Student: How does a small protein grip a site where greasy and aromatic side chains lie among charges and polar backbone groups, which are costly to strip of water? The target is the small subunit of anthranilate 1,2-dioxygenase from Morganellaceae, and the design is a 90-residue minibinder.

Target: MDDYKIWFTINRLYSLYNKNLDSKILDNWASYFTDDCIYRITSKQNIDNGWDLCFVFCEGKKMLIDRASALSGSIYFRDRVQQRITSNILLTKLEHCGEKILANTETIFTIHESICGQENKLLISGITKDIIEYKSGTALFKERLCICTADIITDSIVYPI

Starting binder: MKRKTIEEDLSSIEELIEELREAGKELDNLEGIRLIIFSADGEILGIVDFGFDGISSEEAIERVLDYVERAFRRDPRVASIELILRERED

Predicted structure:
């Protein structure tokens, strides 16, 4: 398997993922994940204290679908423009598992937002530790662990990272 | 589109464990579990969602219990839990 092709596909996954979330059309969010995925958002504080409790923990693609449906109902969100940046994508491990490859990555990310003509502000920053399943030229998140720098949960952090 | 939902407010980890074990014995079509974790001040510490497909309710509950034991018992901030169970009907 060509490592450059895998790397290209992984980078494309991050770009498409972020573009999709910034569009605020959440119908396709779960499609970037495997059926047996794990999606977690926690804080650096929780990690440093050895607390396994997460701000958000979803096990299974159906839970991402349910979460997307609830968020699309707009109970927690106002009109806002968000822009996601993922950088410093580091491929830390490749593991061949039959027809598929599991790739471990680490990234940094920021989410910026503007509300109703207010100043653009940094909403969230942190790192991710992801496991990506690569199969037949397609990459999907198997696990996504988002570790936010901030240690306070707010209504805004409910929106997917 | 038709799902059966059971919601309970629990005031301790022990109550949560008991309810989860009963659910594993009584429910055949467990589709999902949501835990909303609160501090003593009523702040939401986290929202934990489990989705199940192709496994027994008993196996599903064991996975949730493993998480509860690991995550909740060692976190001194945990005060109460809202449990939401979803069952697929048929």
């Amino acid at each position: 398997m060509d490592d450059y092709k895998i790397w290209f596909t992984i980078n494309r996954l991050y770009s498409l993922y972020n573009k999709n979330l910034d569009s605020k059309i959440l119908d396709n969010w779960a499609s970037y994940f495997t059926d047996d995925c794990i999606y977690r958002i926690t804080s650096k504080q929780n990690i440093d204290n050895g607390w396994d409790l997460c701000f958000v923990f979803c096990e299974g693609k159906k839970m991402l679908i349910d979460r997307a449906s609830a968020l699309s109902g707009s109970i927690y969100f106002r009109d806002r423009v968000q822009q996601r940046i993922t950088s410093n994508i580091l491929l830390t491990k490749l593991e061949h598992c039959g027809e598929k490859i599991l790739a471990n990555t680490e990234t940094i990310f920021t989410i910026h937002e503007s509300i109703c003509g207010q100043e653009n502000k940094l909403l969230i920053s942190g790192i991710t530790k992801d496991i990506i399943e690569y199969k037949s030229g397609t990459a999907l998140f198997k696990e996504r662990l988002c570790i936010c720098t901030a240690d306070i949960i707010t209504d805004s952090i409910v929106y997917p990272i | 589109m038709k799902r059966k939902t059971i919601e309970e407010d629990l005031s301790s980890i022990e109550e949560l464990i008991e309810e989860l074990r009963e659910a594993g014995k009584e429910l055949d079509n467990l589709e999902g579990i949501r835990l909303i974790i609160f501090s003593a001040d009523g702040e939401i510490l986290g929202i934990v969602d489990f989705g199940f497909d192709g496994i027994s309710s008993e196996e599903a509950i064991e996975r949730v219990l493993d998480y509860v034991e690991r995550a909740f018992r060692r976190d001194p901030r945990v005060a109460s839990i809202e449990l939401i169970l979803r069952e697929r009907e048929d």

Tutor: In general, it must cover the nonpolar surface while giving buried polar groups new partners. Every structure and every shift in binding here is a computed prediction, unconfirmed by measurement.

Student: Round 1 changes the binder's third strand with Ile47Tyr, Asp49Phe and Phe50Lys, and its second helix with Arg70Ile. What happens?

Tutor: The starting design has no reliable placement on the target, so the old residues have no contacts to describe. Predicted binding is essentially unchanged, and the start remains the incumbent. The variant cannot be placed reliably either.

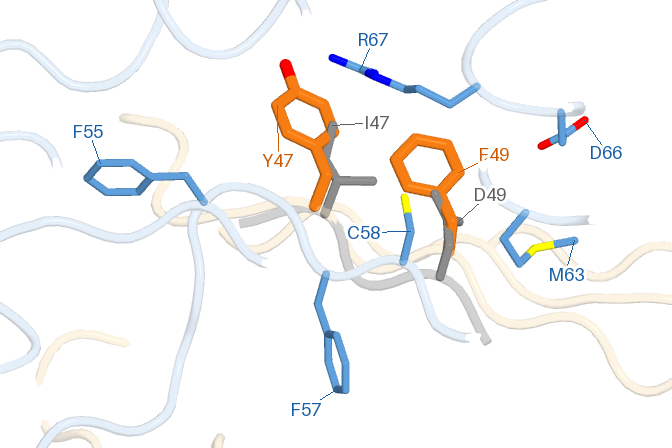
Asp49Phe and Ile47Tyr near target Phe55, Phe57 and Met63, with old side chains gray, new ones orange and target residues blue. Only one of the repeated predictions is pictured each time, with dashes for its possible hydrogen bonds; the text goes by what most predictions agree on, which may be fewer bonds.

Student: Round 2 tries Val48Ala, also in the third strand. How does it fare?

Tutor: Val48 likewise has no defined partner. The variant ranks far better and becomes the incumbent. The binder now has a credible pose, with Ala48 against target Phe57. Probably the small methyl group allows a close approach that branched valine obstructs, letting the binder's strand pair with the target's.

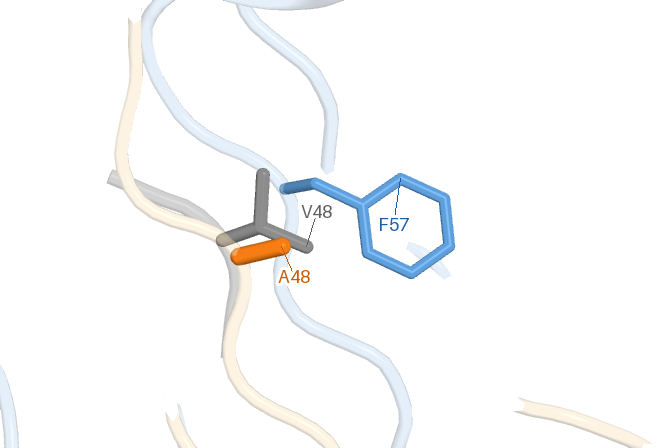
Val48Ala beside target Phe57.

Student: What about Ile17Val, Ser39Asn, Glu62Arg and Asp75Gln in round 3?

Tutor: Only Asp75, in a loop, has a steady partner, target Trp51. The calculation strongly disfavors the set, and it is dropped. Gln75 touches target Trp51 and Leu53, but binder Arg63 loses its salt bridge to target Glu59, and binder Tyr67 its hydrogen bond to the backbone of target Cys54. The second helix may have shifted, though no single change can be blamed.

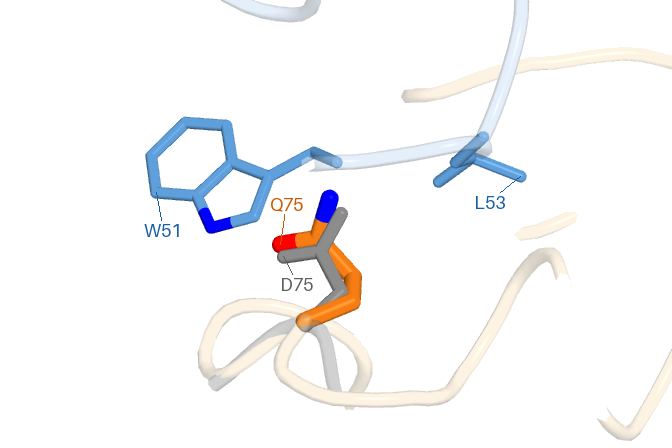
Asp75Gln with target Trp51 and Leu53.

Student: And Leu10Phe, in round 4?

Tutor: Leu10, in the first strand, makes no lasting contact with the target. The design ranks about the same, so leucine stays. Phenylalanine finds no partner either, which probably explains the indifference.

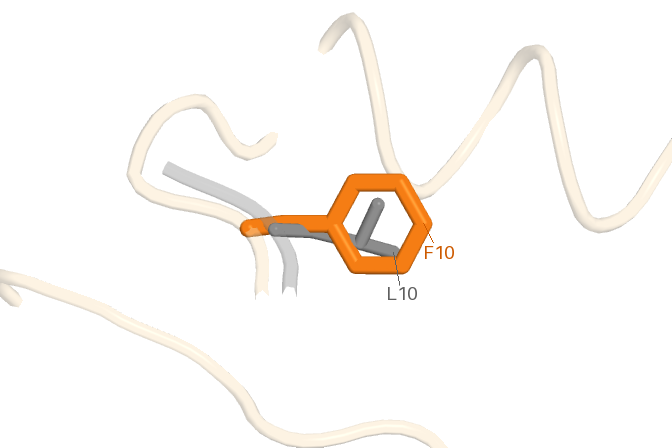
Leu10Phe, with no target residue close enough to draw.

Student: Round 5 combines Ile47Val, Phe50Trp, Arg70Lys and Arg77His. What do those positions do?

Tutor: Ile47 forms backbone hydrogen bonds with target Phe55 and Phe57, while Phe50 rests against target Phe57 and Glu59. Arg70 makes a salt bridge with target Asp52, and loop residue Arg77 hydrogen-bonds to target Asn46 while lying on target Trp51. Predicted binding is greatly reduced, and the incumbent stands.

Val47 keeps the backbone bonds, and Trp50 adds a hydrogen bond to target Glu59. However, Lys70 loses the salt bridge, His77 loses the hydrogen bond, and binder Ala71 and Phe72 leave target Leu53. Losing arginine's reach and bonding geometry may contribute, but that effect is not isolated.

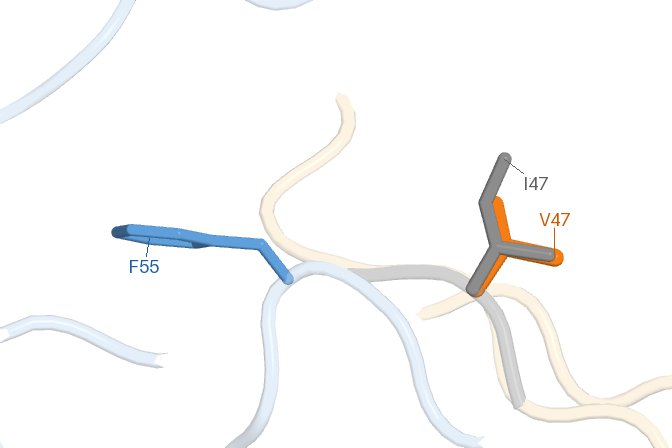
Ile47Val beside target Phe55.

Student: Round 6 brings Glu31Asp, Glu58Lys, Phe72Val and Arg74Gly. What follows?

Tutor: Neither glutamate has a steady target contact. Phe72, in the second helix, leans on target Leu53, and loop residue Arg74 grazes target Trp51. This design is more likely to bind, by the model, and all four changes carry forward.

Asp31, in the second strand, forms a salt bridge with target Lys62, which also gains a hydrogen bond from the backbone of binder Phe52. Val72 only brushes target Leu53, and Lys58 and Gly74 have no steady partners. The new polar contacts plausibly outweigh the thinner packing and the loss of binder Tyr67's hydrogen bond, though the credit belongs to the set.

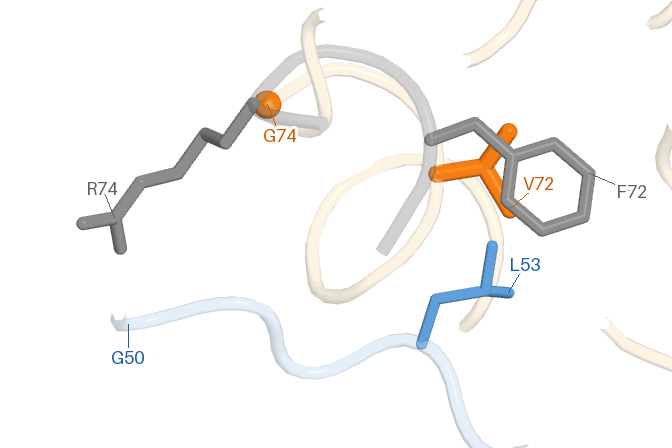
Phe72Val and Arg74Gly with target Gly50 and Leu53.

Student: How about round 7, with Ile13Val, Leu27Ser, Gly32Ser and Ile37Val?

Tutor: Of these, only Ile37 in the second strand touches the target, at its Leu53. Predicted binding is improved, making this the incumbent. Val37 preserves that contact, and Ser32 now meets target Met63, while Val13 and Ser27 stay out of contact. Adding a side chain at position 32 may extend the interface, but the other changes could also matter.

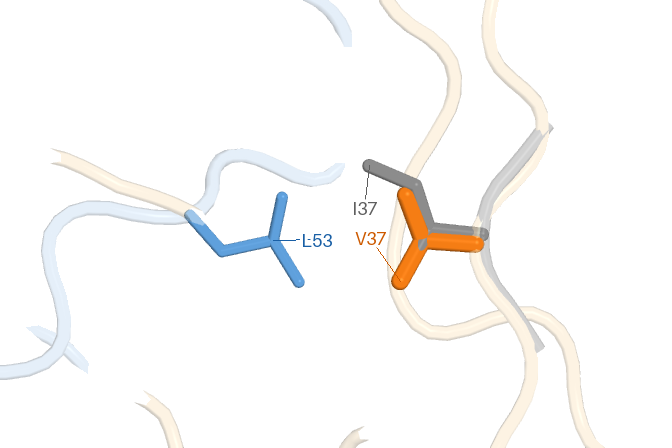
Ile37Val beside target Leu53.

Student: Round 8 is Tyr67Ala alone. What does the tyrosine touch?

Tutor: It reaches from the second helix to target Phe57. The variant ranks far worse, so tyrosine is kept. With alanine, the binder has no dependable pose. The likely reason is that a methyl group cannot replace a broad ring covering the target's phenylalanine.

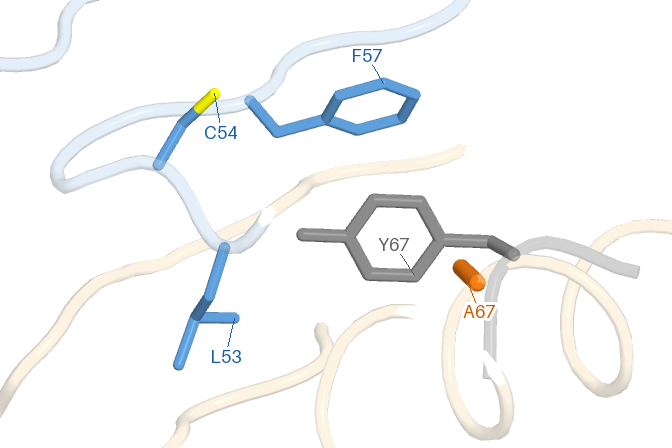
Tyr67Ala laid onto the incumbent's pose, with target Leu53, Cys54 and Phe57.

Student: What comes of Asp31Asn, Gly46Val, Asp75Leu and Arg77Ser in round 9?

Tutor: Asp31 holds target Lys62 by both salt bridge and backbone hydrogen bond, and Gly46, in the third strand, skims target Cys54 and Phe55. Asp75 and Arg77 lie against target Trp51, with Arg77 also bonding to target Asn46. The set is strongly disfavored by the calculation and discarded.

The binder adopts another pose, where Val46 grazes target Val158 and the other three have no steady contacts. Lost polar anchors, crowding at position 46, or both could be responsible.

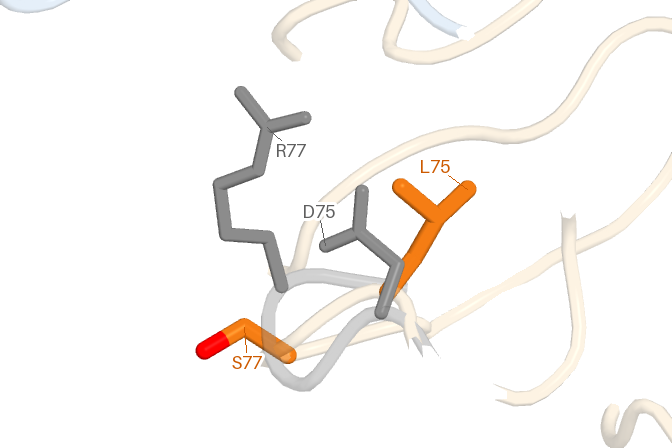
Arg77Ser and Asp75Leu, with the incumbent laid onto the variant's pose and no target residue close enough to draw.

Student: Round 10 tries Asp31Ala, Ala48Ser, Phe52Met and Arg77Lys. Where does that lead?

Tutor: Asp31 and the Phe52 backbone engage target Lys62, Ala48 meets target Phe57, and Arg77 spans target Asn46 and Trp51. By the model, this variant is far less likely to bind, and nothing is kept. Ser48 and Lys77 retain their predecessors' contacts, but Ala31 and Met52 both let go. That suggests the hold on target Lys62 matters, although a polar serine against an aromatic ring may also carry a cost.

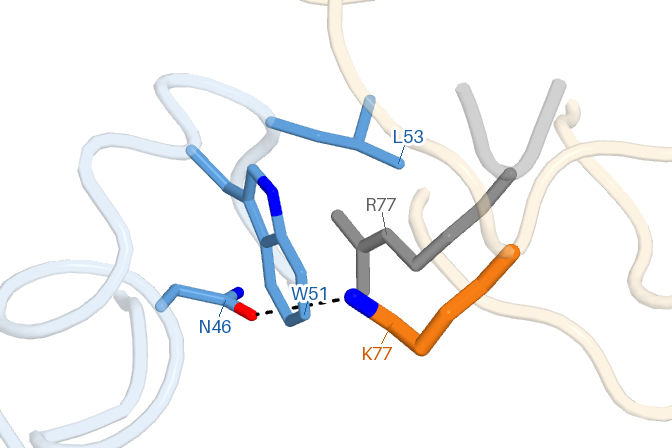
Arg77Lys with target Asn46, Trp51 and Leu53.

Student: What does Phe50His do in round 11?

Tutor: Phe50 lies against target Phe57 and Glu59. Predicted binding is about unchanged, so the incumbent stays. Histidine still touches target Phe57 and hydrogen-bonds to target Glu59, apparently an even trade of nonpolar surface for a polar bond.

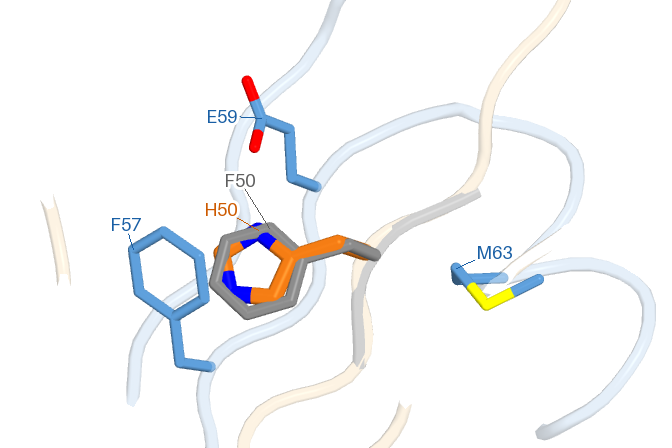
Phe50His with target Phe57, Glu59 and Met63.

Student: And Leu45Ile in round 12?

Tutor: Leu45, in the third strand, contacts target Leu53. The two designs rank about level, and leucine remains. Isoleucine makes the same contact, so this spot seems to accept either hydrophobic shape.

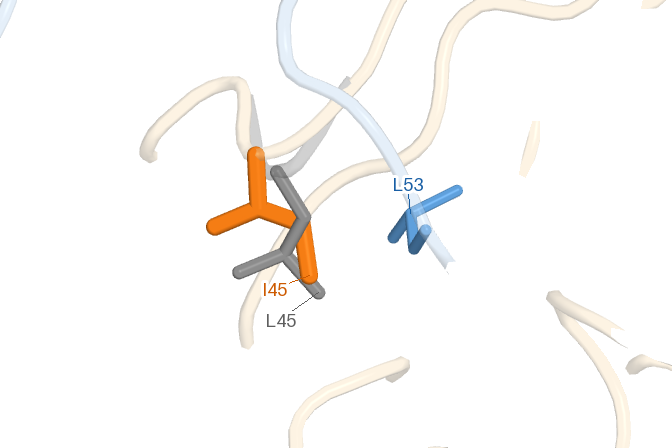
Leu45Ile beside target Leu53.

Student: Round 13 has Leu45Pro, Ile47Val, Asp49Leu and Arg77Gly. How does it compare?

Tutor: Leu45 touches target Leu53, and Arg77 target Asn46 and Trp51. The backbones of Ile47 and Asp49 pair along target Phe55, Phe57 and Glu59, with Asp49 also against target Met63. The variant ranks far worse and is set aside.

No trustworthy pose emerges. Proline lacks an amide hydrogen and fits strands poorly, so it may distort the pairing strand, while glycine removes the arginine side chain altogether. Their effects cannot be separated from those of the other two changes.

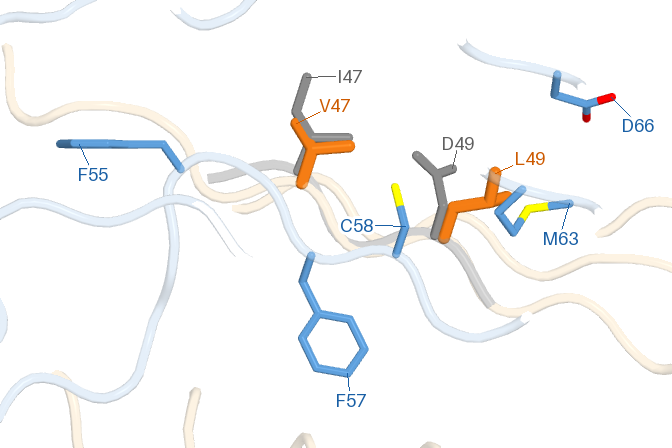
Asp49Leu and Ile47Val laid onto the incumbent's pose, near target Phe55, Phe57 and Met63.

Student: What of Gly46Gln, Phe50His, Ala71Leu and Asp75Leu in round 14?

Tutor: Gly46 lightly touches target Cys54 and Phe55, and Phe50 covers target Phe57 and Glu59. Ala71, in the second helix, meets target Asp52, and Asp75 meets target Trp51. Predicted binding is sharply reduced, leaving the incumbent in place.

The pose differs: Gln46 sits on target Ile157, His50 bonds to the backbone of target Cys54, Leu75 reaches target Thr154 and Asp155, and Leu71 has no partner. Since Phe50His alone is tolerated, suspicion falls on the other changes or the combination, perhaps through added bulk.

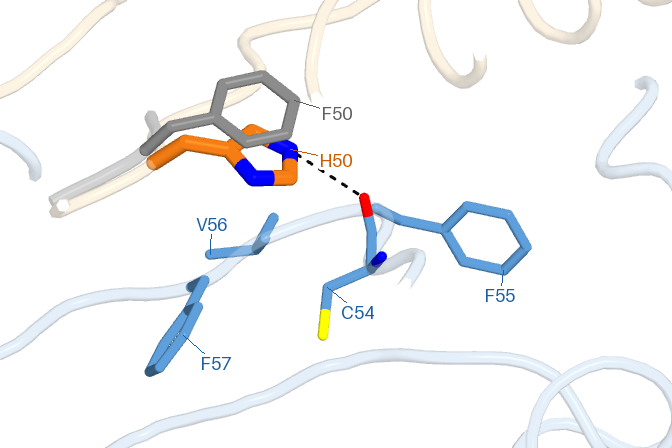
Phe50His, with the incumbent laid onto the variant's pose, near target Cys54, Phe55, Val56 and Phe57.

Student: Round 15 tries Phe50Val. What is the result?

Tutor: The ring being replaced rests on target Phe57 and Glu59. The change is disfavored by the calculation, so Phe50 stays. Valine touches both residues, and binder Tyr67 even regains its hydrogen bond to the backbone of target Cys54, so the contacts alone do not explain the decline. Given histidine's result in round 11, a flat ring of moderate size may fit best.

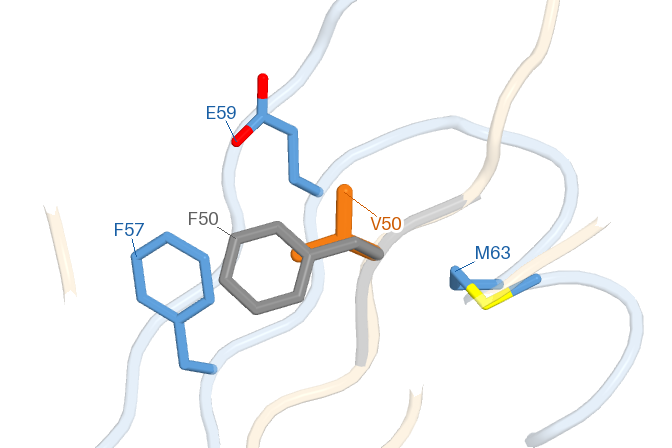
Phe50Val with target Phe57, Glu59 and Met63.

Student: Which design is best overall?

Tutor: The incumbent from round 7, which ranks far better than the start and has a confidently predicted interface. It carries Ile13Val, Leu27Ser, Glu31Asp, Gly32Ser, Ile37Val, Val48Ala, Glu58Lys, Phe72Val and Arg74Gly.

Its sequence: MKRKTIEEDLSSVEELIEELREAGKESDNLDSIRLIVFSADGEILGIADFGFDGISSKEAIERVLDYVERAVRGDPRVASIELILRERED

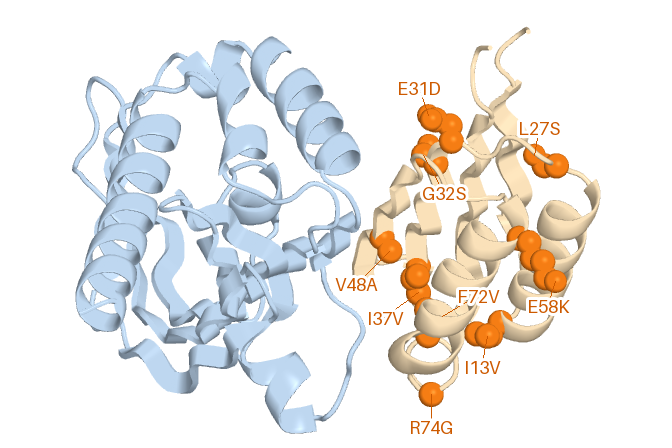
The whole final complex, with the target pale blue, the binder pale orange and side chains that differ from the start as orange spheres.

Student: So what does this target want from a binder?

Tutor: The predictions favor a strand whose backbone, at binder positions 47, 49 and 51, pairs with target Phe55, Phe57 and Glu59. The clearest side-chain preferences surround target Phe57: a small alanine at binder position 48, a ring such as phenylalanine or histidine at 50, and the large tyrosine at 67.

With less certainty, since most were changed in groups, they favor binder Asp31 and the Phe52 backbone holding target Lys62, aliphatic residues at 37 and 45 against target Leu53, and the binder's Asp75 to Arg77 loop on target Trp51, with arginine reaching target Asn46.

They disfavor valine at binder positions 48 or 50 and alanine at 67. More tentatively, they argue against proline in the pairing strand, added bulk at 46, and stripping the charged residues from 31, 75 and 77.